Side-chain swaps in an antibody Fv against a Microviridae nonstructural protein

The target was a nonstructural protein from Microviridae sp., or possibly one domain of it: MEKINVYTVQDLKAQQWLEPMCMTEFQVDEWLFSAVNDLKTDWNKYSSDFVLFEMGSFDPISGELLLTTKKALRSLSSYKKQEA

The starting Fv, numbered sequentially along each chain, was: VH: EVKLHQSGAELVNPGASVKISCKAPGYMINNPFFEWVKQRPGHGLEWIGEINTVLQLINYNEKFKDKATFTADTSSNTAYMQLSSLTSDDSAVYYCAKNLPRYWGQGTTVTVSS VL: DIELTQSPSSMYASLGERVTITCKASQDILDMINWFQQKPGKSPKTLIYHADELADGVPSRFSGSGSGQDYSLIISSLEFEDMGIYYCLQLFMVPFTFGGGTKLELK

Predicted starting complex, target first:
């Protein structure tokens, strides 16, 4: 079973956080690739204003949620296709 | 110790192209990004770009957009960088690395003859 | 592009001395900075990731600190094997950029 992490996204301009989500690393990459390249979203237009953070882990067998200090992982701009 | 394996040194003529490979072990626990880095004496280290081999997502440094082309073979867990229209300024050691790099390749020396 | 100003560009230090190398970013990079050591003829070796997390197998005399725009690599007690060139790298925003390097030599 793949490790499940707890992720959030910070809006750097608004200084606000998205509701946390439990995802694998693969799921979060696919989600952000799809979301950032959706031309209808602010994440597409302003991708450099948003940052992916990891804030914990979730064990789907025990149901245990462990929170950690938030760590910035990647600007959402890095998921944007350069020729989109 | 897990290491990335790069293809061997290249001696090439000006105007030619070269393709460098970087193979990772099949069991990488890090995300699928491969980073490419250039090092020339006196110029430090420069990030060329990265490729996400699962998504086929590519980020080039604008400085290298017309010089470097990234591809990957997911089945062999191998990333490639092709350098085109080589000049003496392209003579350098080229490294691949895994994202947030914990792991580096051994480097590939490219020498462009005059 | 985000500039990393690394200081000093070179230094001499004695065995057992505390060494501090600094890296200043042109904007807040949210601790998205790594530190590397490179010995002559060798690949870079990651020492610190995410500003202060010691990489596996790296001696505990190495540490990282800082936040915002100002970051440091610290060697608490210099050893002979620590000679080489040290680099910082920001991973906040593409294009990723390196500091200019710090050459560390024994006095």
């Amino acid at each position: 079973m793949e490790k499940i992490n707890v992720y959030t996204v910070q809006d750097l301009k608004a200084q606000q956080w998205l509701e946390p989500m439990c995802m694998t690393e693969f799921q979060v990459d696919e989600w952000l690739f799809s979301a950032v390249n959706d031309l209808k979203t602010d994440w597409n237009k302003y991708s450099s204003d948003f940052v992916l953070f990891e804030m914990g882990s979730f064990d789907p067998i025990s149901g245990e949620l462990l929170l950690t200090t938030k760590k910035a992982l990647r600007s959402l701009s890095s998921y944007k296709k350069q020729e989109a | 110790e897990v290491k990335l394996h790069q293809s061997g040194a290249e001696l090439v003529n000006p105007g030619a192209s070269v393709k460098i490979s970087c193979k990772a072990p099949g069991y990488m626990i890090n995300n699928p990004f491969f980073e490419w880095v250039k090092q020339r004496p006196g110029h430090g280290l420069e990030w060329i770009g990265e490729i996400n081999t699962v998504l086929q997502l590519i980020n080039y440094n604008e400085k290298f957009k017309d010089k470097a082309t990234f591809t990957a073979d997911t089945s062999s867990n191998t990333a490639y960088m092709q350098l085109s229209s080589l000049t003496s300024d392209d003579s350098a050691v080229y490294y691949c690395a895994k994202n947030l790099p914990r792991y580096w390749g051994q480097g590939t020396t490219v020498t462009v003859s005059s | 592009d985000i500039e990393l100003t690394q200081s000093p560009s070179s230094m001499y230090a004695s065995l057992g001395e505390r060494v501090t190398i600094t890296c200043k970013a042109s904007q807040d990079i949210l601790d998205m900075i790594n530190w590397f050591q490179q010995k002559p003829g060798k690949s870079p070796k990651t020492l610190i990731y995410h500003a202060d997390e010691l990489a596996d197998g790296v001696p505990s005399r190495f540490s990282g600190s800082g936040s915002g725009q100002d970051y440091s690599l610290i060697i608490s007690s210099l050893e002979f094997e620590d000679m080489g060139i040290y680099y910082c790298l920001q991973l906040f925003m593409v294009p990723f950029t390196f500091g200019g390097g710090t050459k560390l030599e024994l006095k």

All structures and binding changes described here were predicted by a computational model, and none was measured.

The first variant, VH L55D/N59Y, was predicted to be damaging. In CDR-H2, L55 had lain against the target's helical residues D29, E30 and F33. Aspartate still reached target F33 but brought a negative charge close to D29, a likely source of repulsion. Y59 leaned on target Q82 and gave up the asparagine's hydrogen bond to the S78 backbone. The starting sequence remained the working design.

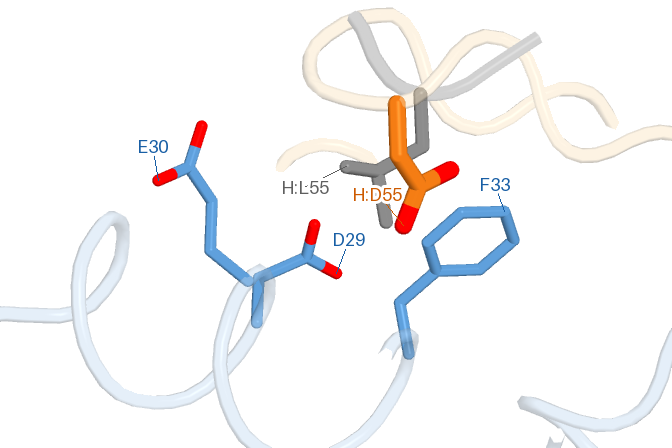
VH L55D beside target D29, E30 and F33, with the old side chain gray, the new one orange and target residues blue. The close-ups each come from a single predicted structure, whose polar contacts are dashed; the description keeps to bonds found in a majority of the models.

Predicted affinity increased with VH F33W/V54N. The phenylalanine in CDR-H1 had rested on target R74, and the larger tryptophan reached Y79 as well. N54 touched target F26, as valine had. Nearby, VH E35 formed a salt bridge with R74 and VH L55 gained contact with Y79. Fuller packing and charge pairing around the arginine may have helped, though neither swap could be credited alone. Both entered the working design.

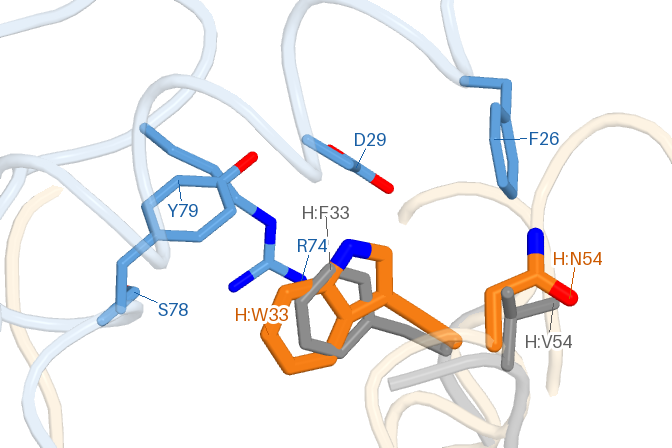
VH F33W/V54N with target F26, D29, R74, S78 and Y79.

VH I58V/N59T with VL H50T was predicted to be tolerated, with no clear gain, and was not kept. VH position 58 and VL position 50 only grazed the target before and after. T59 traded the hydrogen bond to the S78 backbone for contact with Q82, while VH W33 picked up S78 and VH E35 lost its bridge to R74. Neither lost bond appeared indispensable.

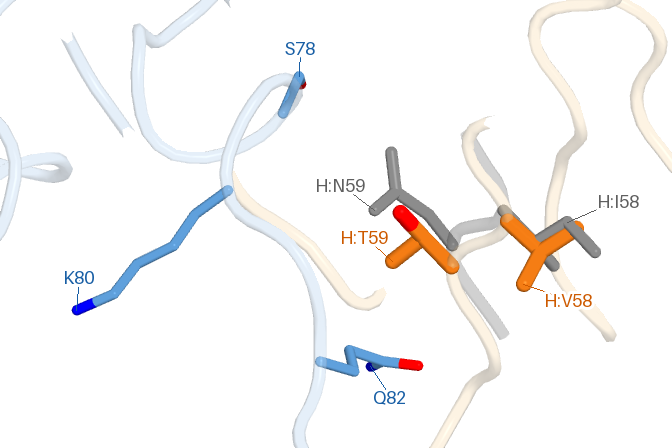
VH I58V/N59T near target S78, K80 and Q82.

Combining VH P32R/L55F with VL E53Q made the Fv less likely to bind, by the model, so it was set aside. R32 gained a salt bridge to target D29 and contact with E25 and F26, where proline had scarcely touched. However, the ring at VH 55 reached F26 while losing Y79, and VL Q53, now neutral, could no longer form a salt bridge with K71. The new ion pair apparently did not repay these losses.

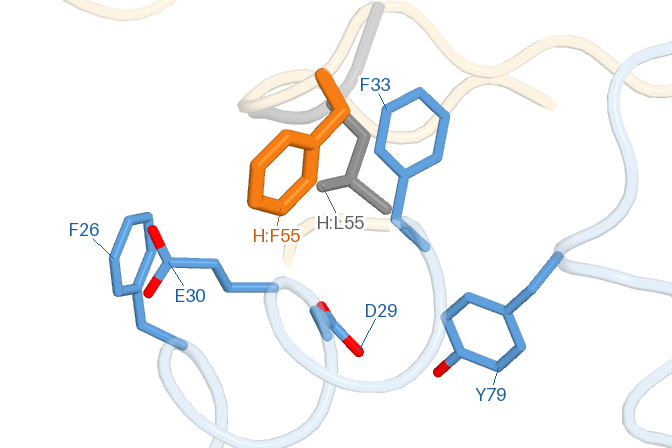
VH L55F among target F26, D29, E30, F33 and Y79.

Predicted affinity decreased with VH N52F/L55I, and the working design stood. N52 had hydrogen-bonded to target D29, whereas phenylalanine could only rest against it. Isoleucine has the same atoms as leucine but branches closer to the backbone, and here it held target F33 while losing D29, E30 and Y79. Hydrophobicity alone did not seem to reproduce leucine's fit.

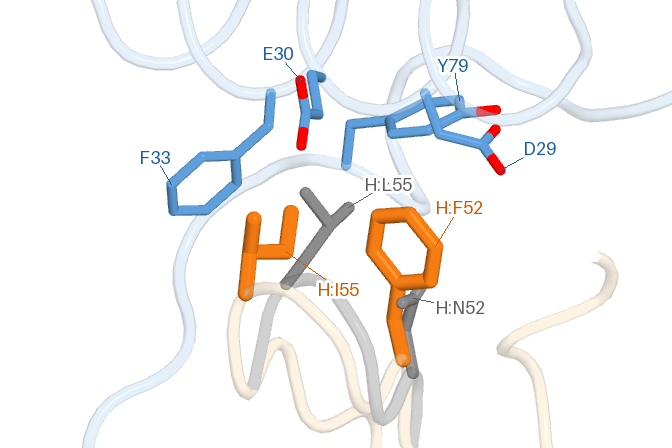
VH N52F/L55I with target D29, E30, F33 and Y79.

The variant VH E50D/L55T/N59V was predicted to be severely damaging and was dropped. D50 kept the salt bridge to target R74 on a shorter side chain, but the bridge from VH E35 disappeared. T55 no longer reached E30 or Y79, and V59 exchanged the S78 hydrogen bond for contact with Q82. Weakening the arginine site and the helix contacts together could account for so large a fall.

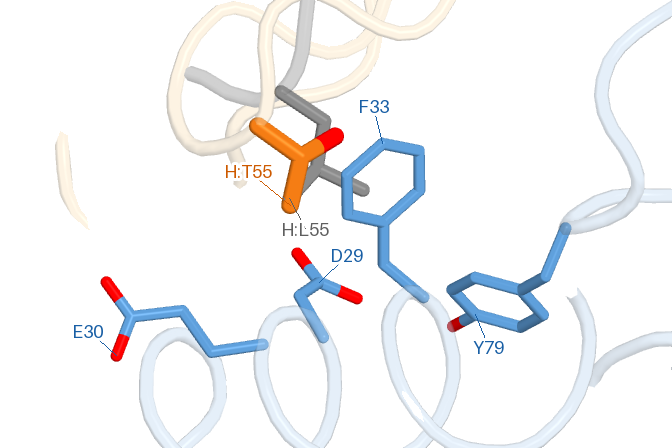
VH L55T facing target D29, E30, F33 and Y79.

By the model, VH N31D/I58L with VL L30F was less likely to bind, and it too was discarded. D31 placed an acid near target E25, while position 58 stayed marginal. In CDR-L1, leucine had packed against the target's strand residue V51. Phenylalanine met L12 instead, and VL M32 lost R74. Charge repulsion and a poorly fitting ring were both plausible causes.

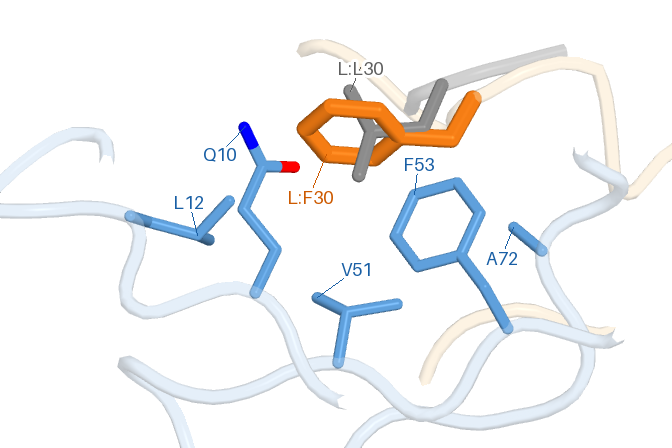
VL L30F with target Q10, L12, V51, F53 and A72.

VL L91G/V94L, in CDR-L3, was predicted to be advantageous and became part of the working design. Position 91 had no lasting target contact as either residue, and L94 merely brushed S77 and S78, where valine had brushed S78. These contacts did not explain the gain. VH L100 in CDR-H3 did begin to pack against target R74, so removing bulk at VL 91 may have let neighboring loops settle differently.

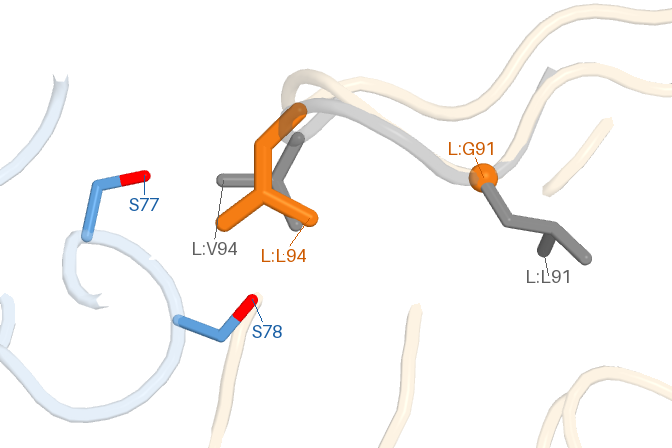
VL L91G/V94L near target S77 and S78.

With VH L55F/L57I/N59K, predicted affinity decreased, and none of the swaps was retained. K59 hydrogen-bonded to the backbone of target S77 and K80, and I57 preserved leucine's contacts with target F33 and Y79. The phenylalanine at VH 55 again gained F26 at the expense of Y79. That recurring shift made it a suspect, and showed that a richer set of contacts need not mean a better prediction.

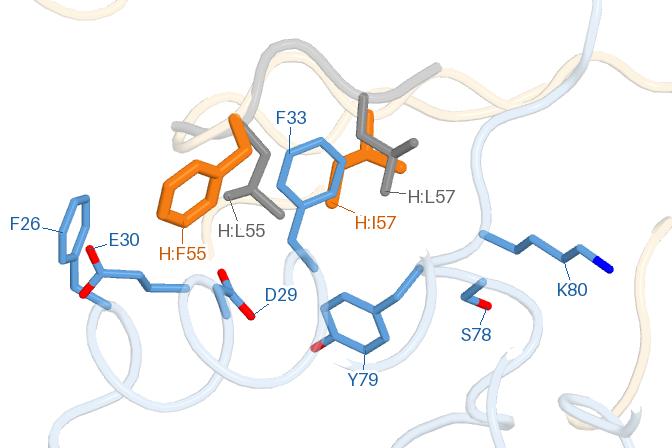
VH L55F/L57I with target F26, D29, E30, F33, S78, Y79 and K80.

VH I29T/N52M together with VL L30N was far less likely to bind, by the model, and was rejected. VH position 29 had no stable contact either way. M52 touched target D29 and Y79 but lost the hydrogen bond, and VH L55 slipped off Y79. The polar VL N30 abandoned V51 and only skimmed L12 and A72. Each chain had thus lost a chemically well-matched contact, which probably compounded the damage.

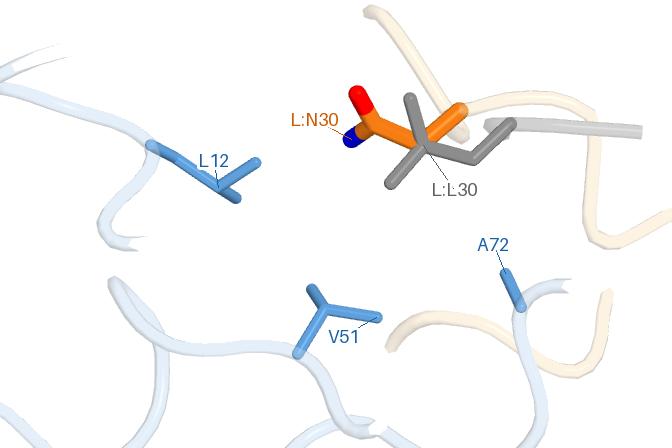
VL L30N beside target L12, V51 and A72.

Predicted affinity decreased sharply with VH E50D/N52D, leaving the working design unchanged. D52 replaced a hydrogen-bond donor with a negative charge next to target D29, a likely penalty. D50 still paired with R74, but VH L100 lost its contact there. Both variants carrying E50D fared very badly, hinting that glutamate's length mattered, although the swap was never tried alone.

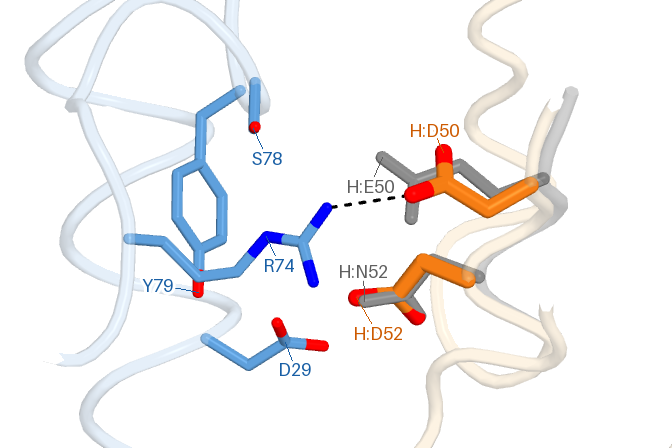
VH E50D/N52D with target D29, R74, S78 and Y79.

The Fv became more likely to bind, by the model, with VH L100Y and VL M32V/F92L, and all were carried forward. VL F92 had touched target L12. Leucine instead packed against V51 and R74, and its backbone hydrogen-bonded to S75, including a main-chain pairing. VL V32 kept only A72 of methionine's contacts, and VH Y100 hardly met R74. Meanwhile VL L30, M93 and F96 gained A72, S75 and R74, respectively. Smaller side chains may have let VL sit closer to the target strand.

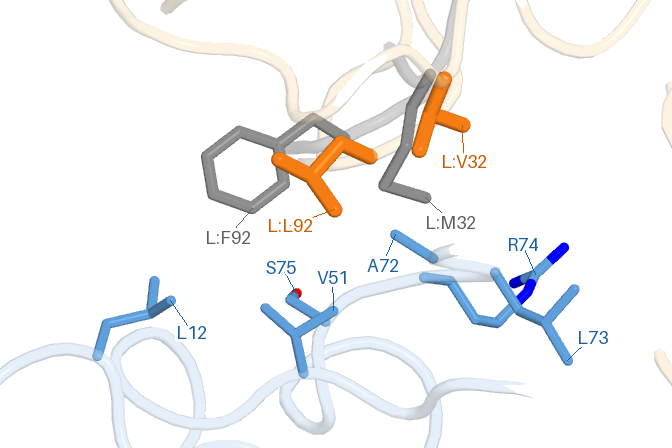
VL M32V/F92L with target L12, V51, A72, L73, R74 and S75.

VH N31Y/I58R left predicted affinity essentially unchanged and was not adopted. N31 had been at the fringe of target E25, whereas Y31 bonded to E25 through its own backbone and also hydrogen-bonded to R74. R58 remained barely within reach of Q82. The added bonds brought no evident benefit, perhaps because such groups bond about as well with water.

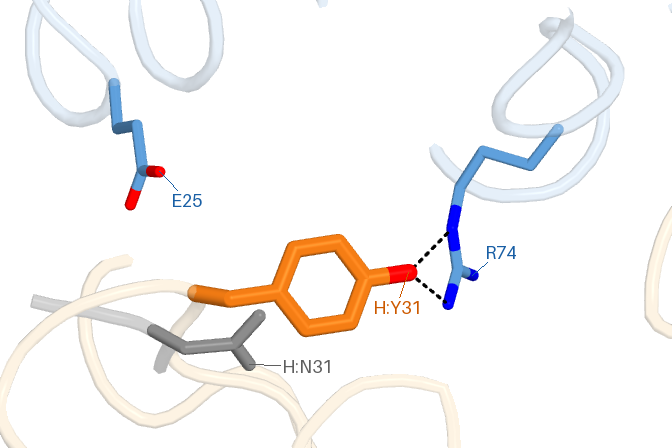
VH N31Y with target E25 and R74.

Pairing VH L57P with VL L92M was predicted to be highly damaging, so the working design was kept. P57 still touched target F33 and Y79, but neighboring VH L55 lost D29, E30 and F33. Proline restricts the backbone and may have bent CDR-H2 out of position. VL M92 retained V51 and the main-chain pairing with S75 but lost R74. Fresh contacts elsewhere, including a hydrogen bond from VH W33 to D29, did not compensate.

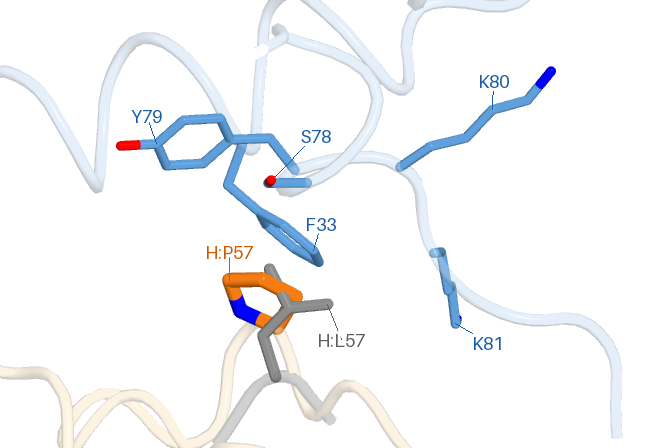
VH L57P with target F33, S78, Y79, K80 and K81.

Predicted affinity held about steady with VL A55M/M93R, which was not carried forward. VL position 55 stayed clear of the target. R93 replaced methionine's packing on target S48 and S75 with a hydrogen bond to the S48 backbone, and VL L92 lost part of its bonding to S75. This edge of the interface seemed to accept either kind of long side chain.

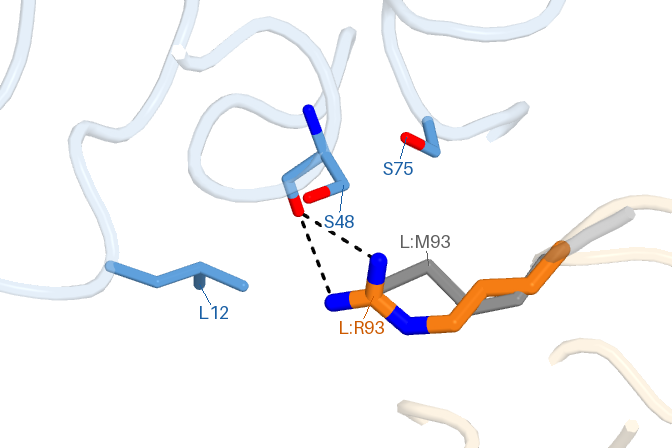
VL M93R near target L12, S48 and S75.

VH P32G/W33F was predicted to be tolerated but offered no reason to change the working design. G32, like proline, made only glancing contact. The restored phenylalanine reached both target R74 and Y79, just as tryptophan did, and VL L92 again loosened its bonding to S75. In this setting the smaller ring appeared sufficient.

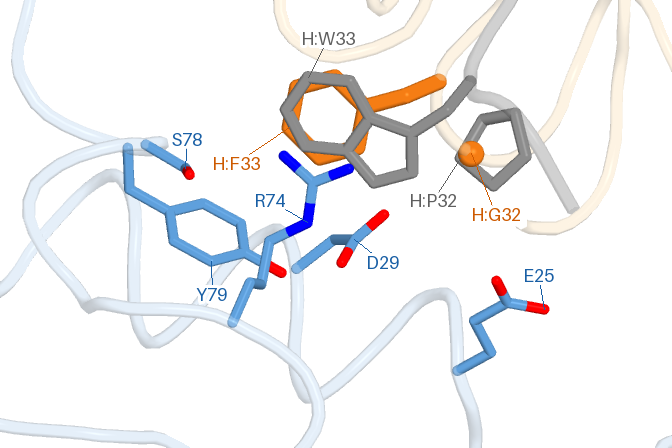
VH P32G/W33F with target E25, D29, R74, S78 and Y79.

Predicted affinity decreased for VH N52A/L57W, and the variant was dropped. Alanine lost the hydrogen bond to target D29 and made no lasting contact in its place. W57 kept target F33 but met K81 instead of Y79. VH W33 moved from R74 and Y79 onto target F33, and VH L55 also lost Y79. A gap at one position and extra bulk at the other may have rearranged the whole cluster.

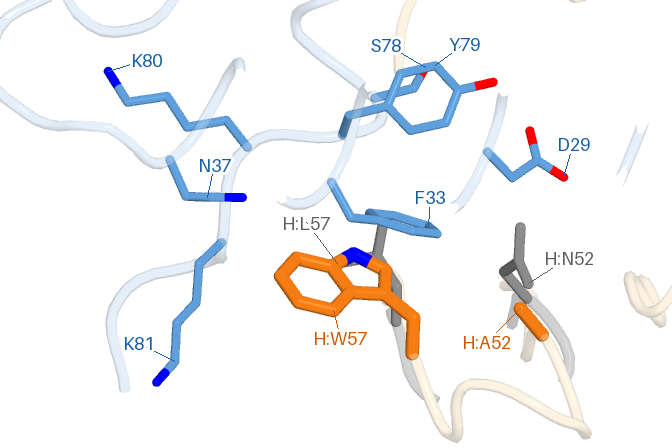
VH N52A/L57W with target D29, F33, N37, S78, Y79, K80 and K81.

By the model, VH W33F/I58T was about as likely to bind as the working design, which stayed in place. Phenylalanine again covered target R74 and Y79, and T58 was as peripheral to Q82 as isoleucine. The earlier gain from VH F33W/V54N therefore might have owed something to N54, or tryptophan might have mattered only before the later swaps.

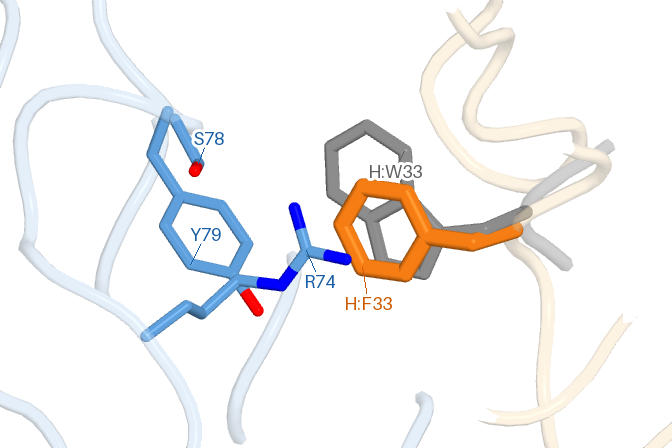
VH W33F with target R74, S78 and Y79.

The best design overall carried VH F33W/V54N/L100Y and VL M32V/L91G/F92L/V94L. It was predicted to bind far better than the start, with a confidently modelled interface, and its sequence was: VH: EVKLHQSGAELVNPGASVKISCKAPGYMINNPWFEWVKQRPGHGLEWIGEINTNLQLINYNEKFKDKATFTADTSSNTAYMQLSSLTSDDSAVYYCAKNYPRYWGQGTTVTVSS VL: DIELTQSPSSMYASLGERVTITCKASQDILDVINWFQQKPGKSPKTLIYHADELADGVPSRFSGSGSGQDYSLIISSLEFEDMGIYYCLQGLMLPFTFGGGTKLELK

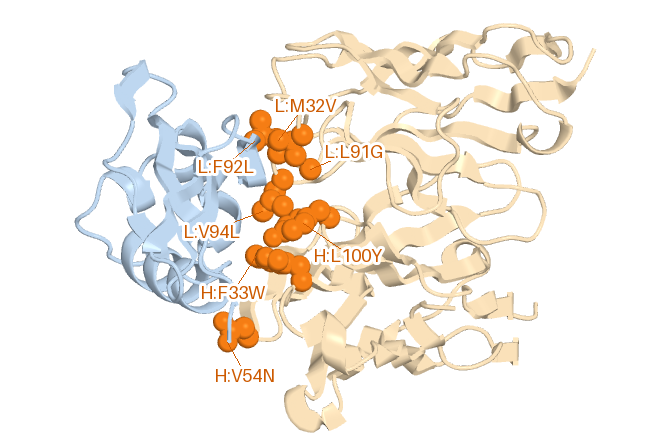
The final complex, with the target pale blue, the binder pale orange and side chains that differ from the start as orange spheres.

Because swaps always came in groups, the preferences of this target were inferences. The predictions favored surrounding target R74 with acids and rings: glutamates at VH 35 and 50, tryptophan or phenylalanine at VH 33, and VL F96. On the helical surface, they favored leucines at VH 55 and 57 against target F33 and Y79, with VH N52 donating a hydrogen bond to D29. Every variant that replaced one of those three binder residues was predicted to bind less well.

Along the target strands, the predictions favored modest aliphatic side chains, with VL L30, V32 and L92 covering V51 and A72 and the L92 backbone paired with S75. VL E53 supplied a charge partner for K71, and glycine at VL 91 with leucine at VL 94 may have helped indirectly. VH 31, 32, 58 and 59 and VL 50, 55 and 93 each accepted at least one alternative.

The predictions argued against placing acids beside target E25 or D29, shortening VH E50, putting proline at VH 57, and substituting bulky rings or polar groups for the well-seated leucines. They favored preserving that close fit over adding polar bonds at its rim.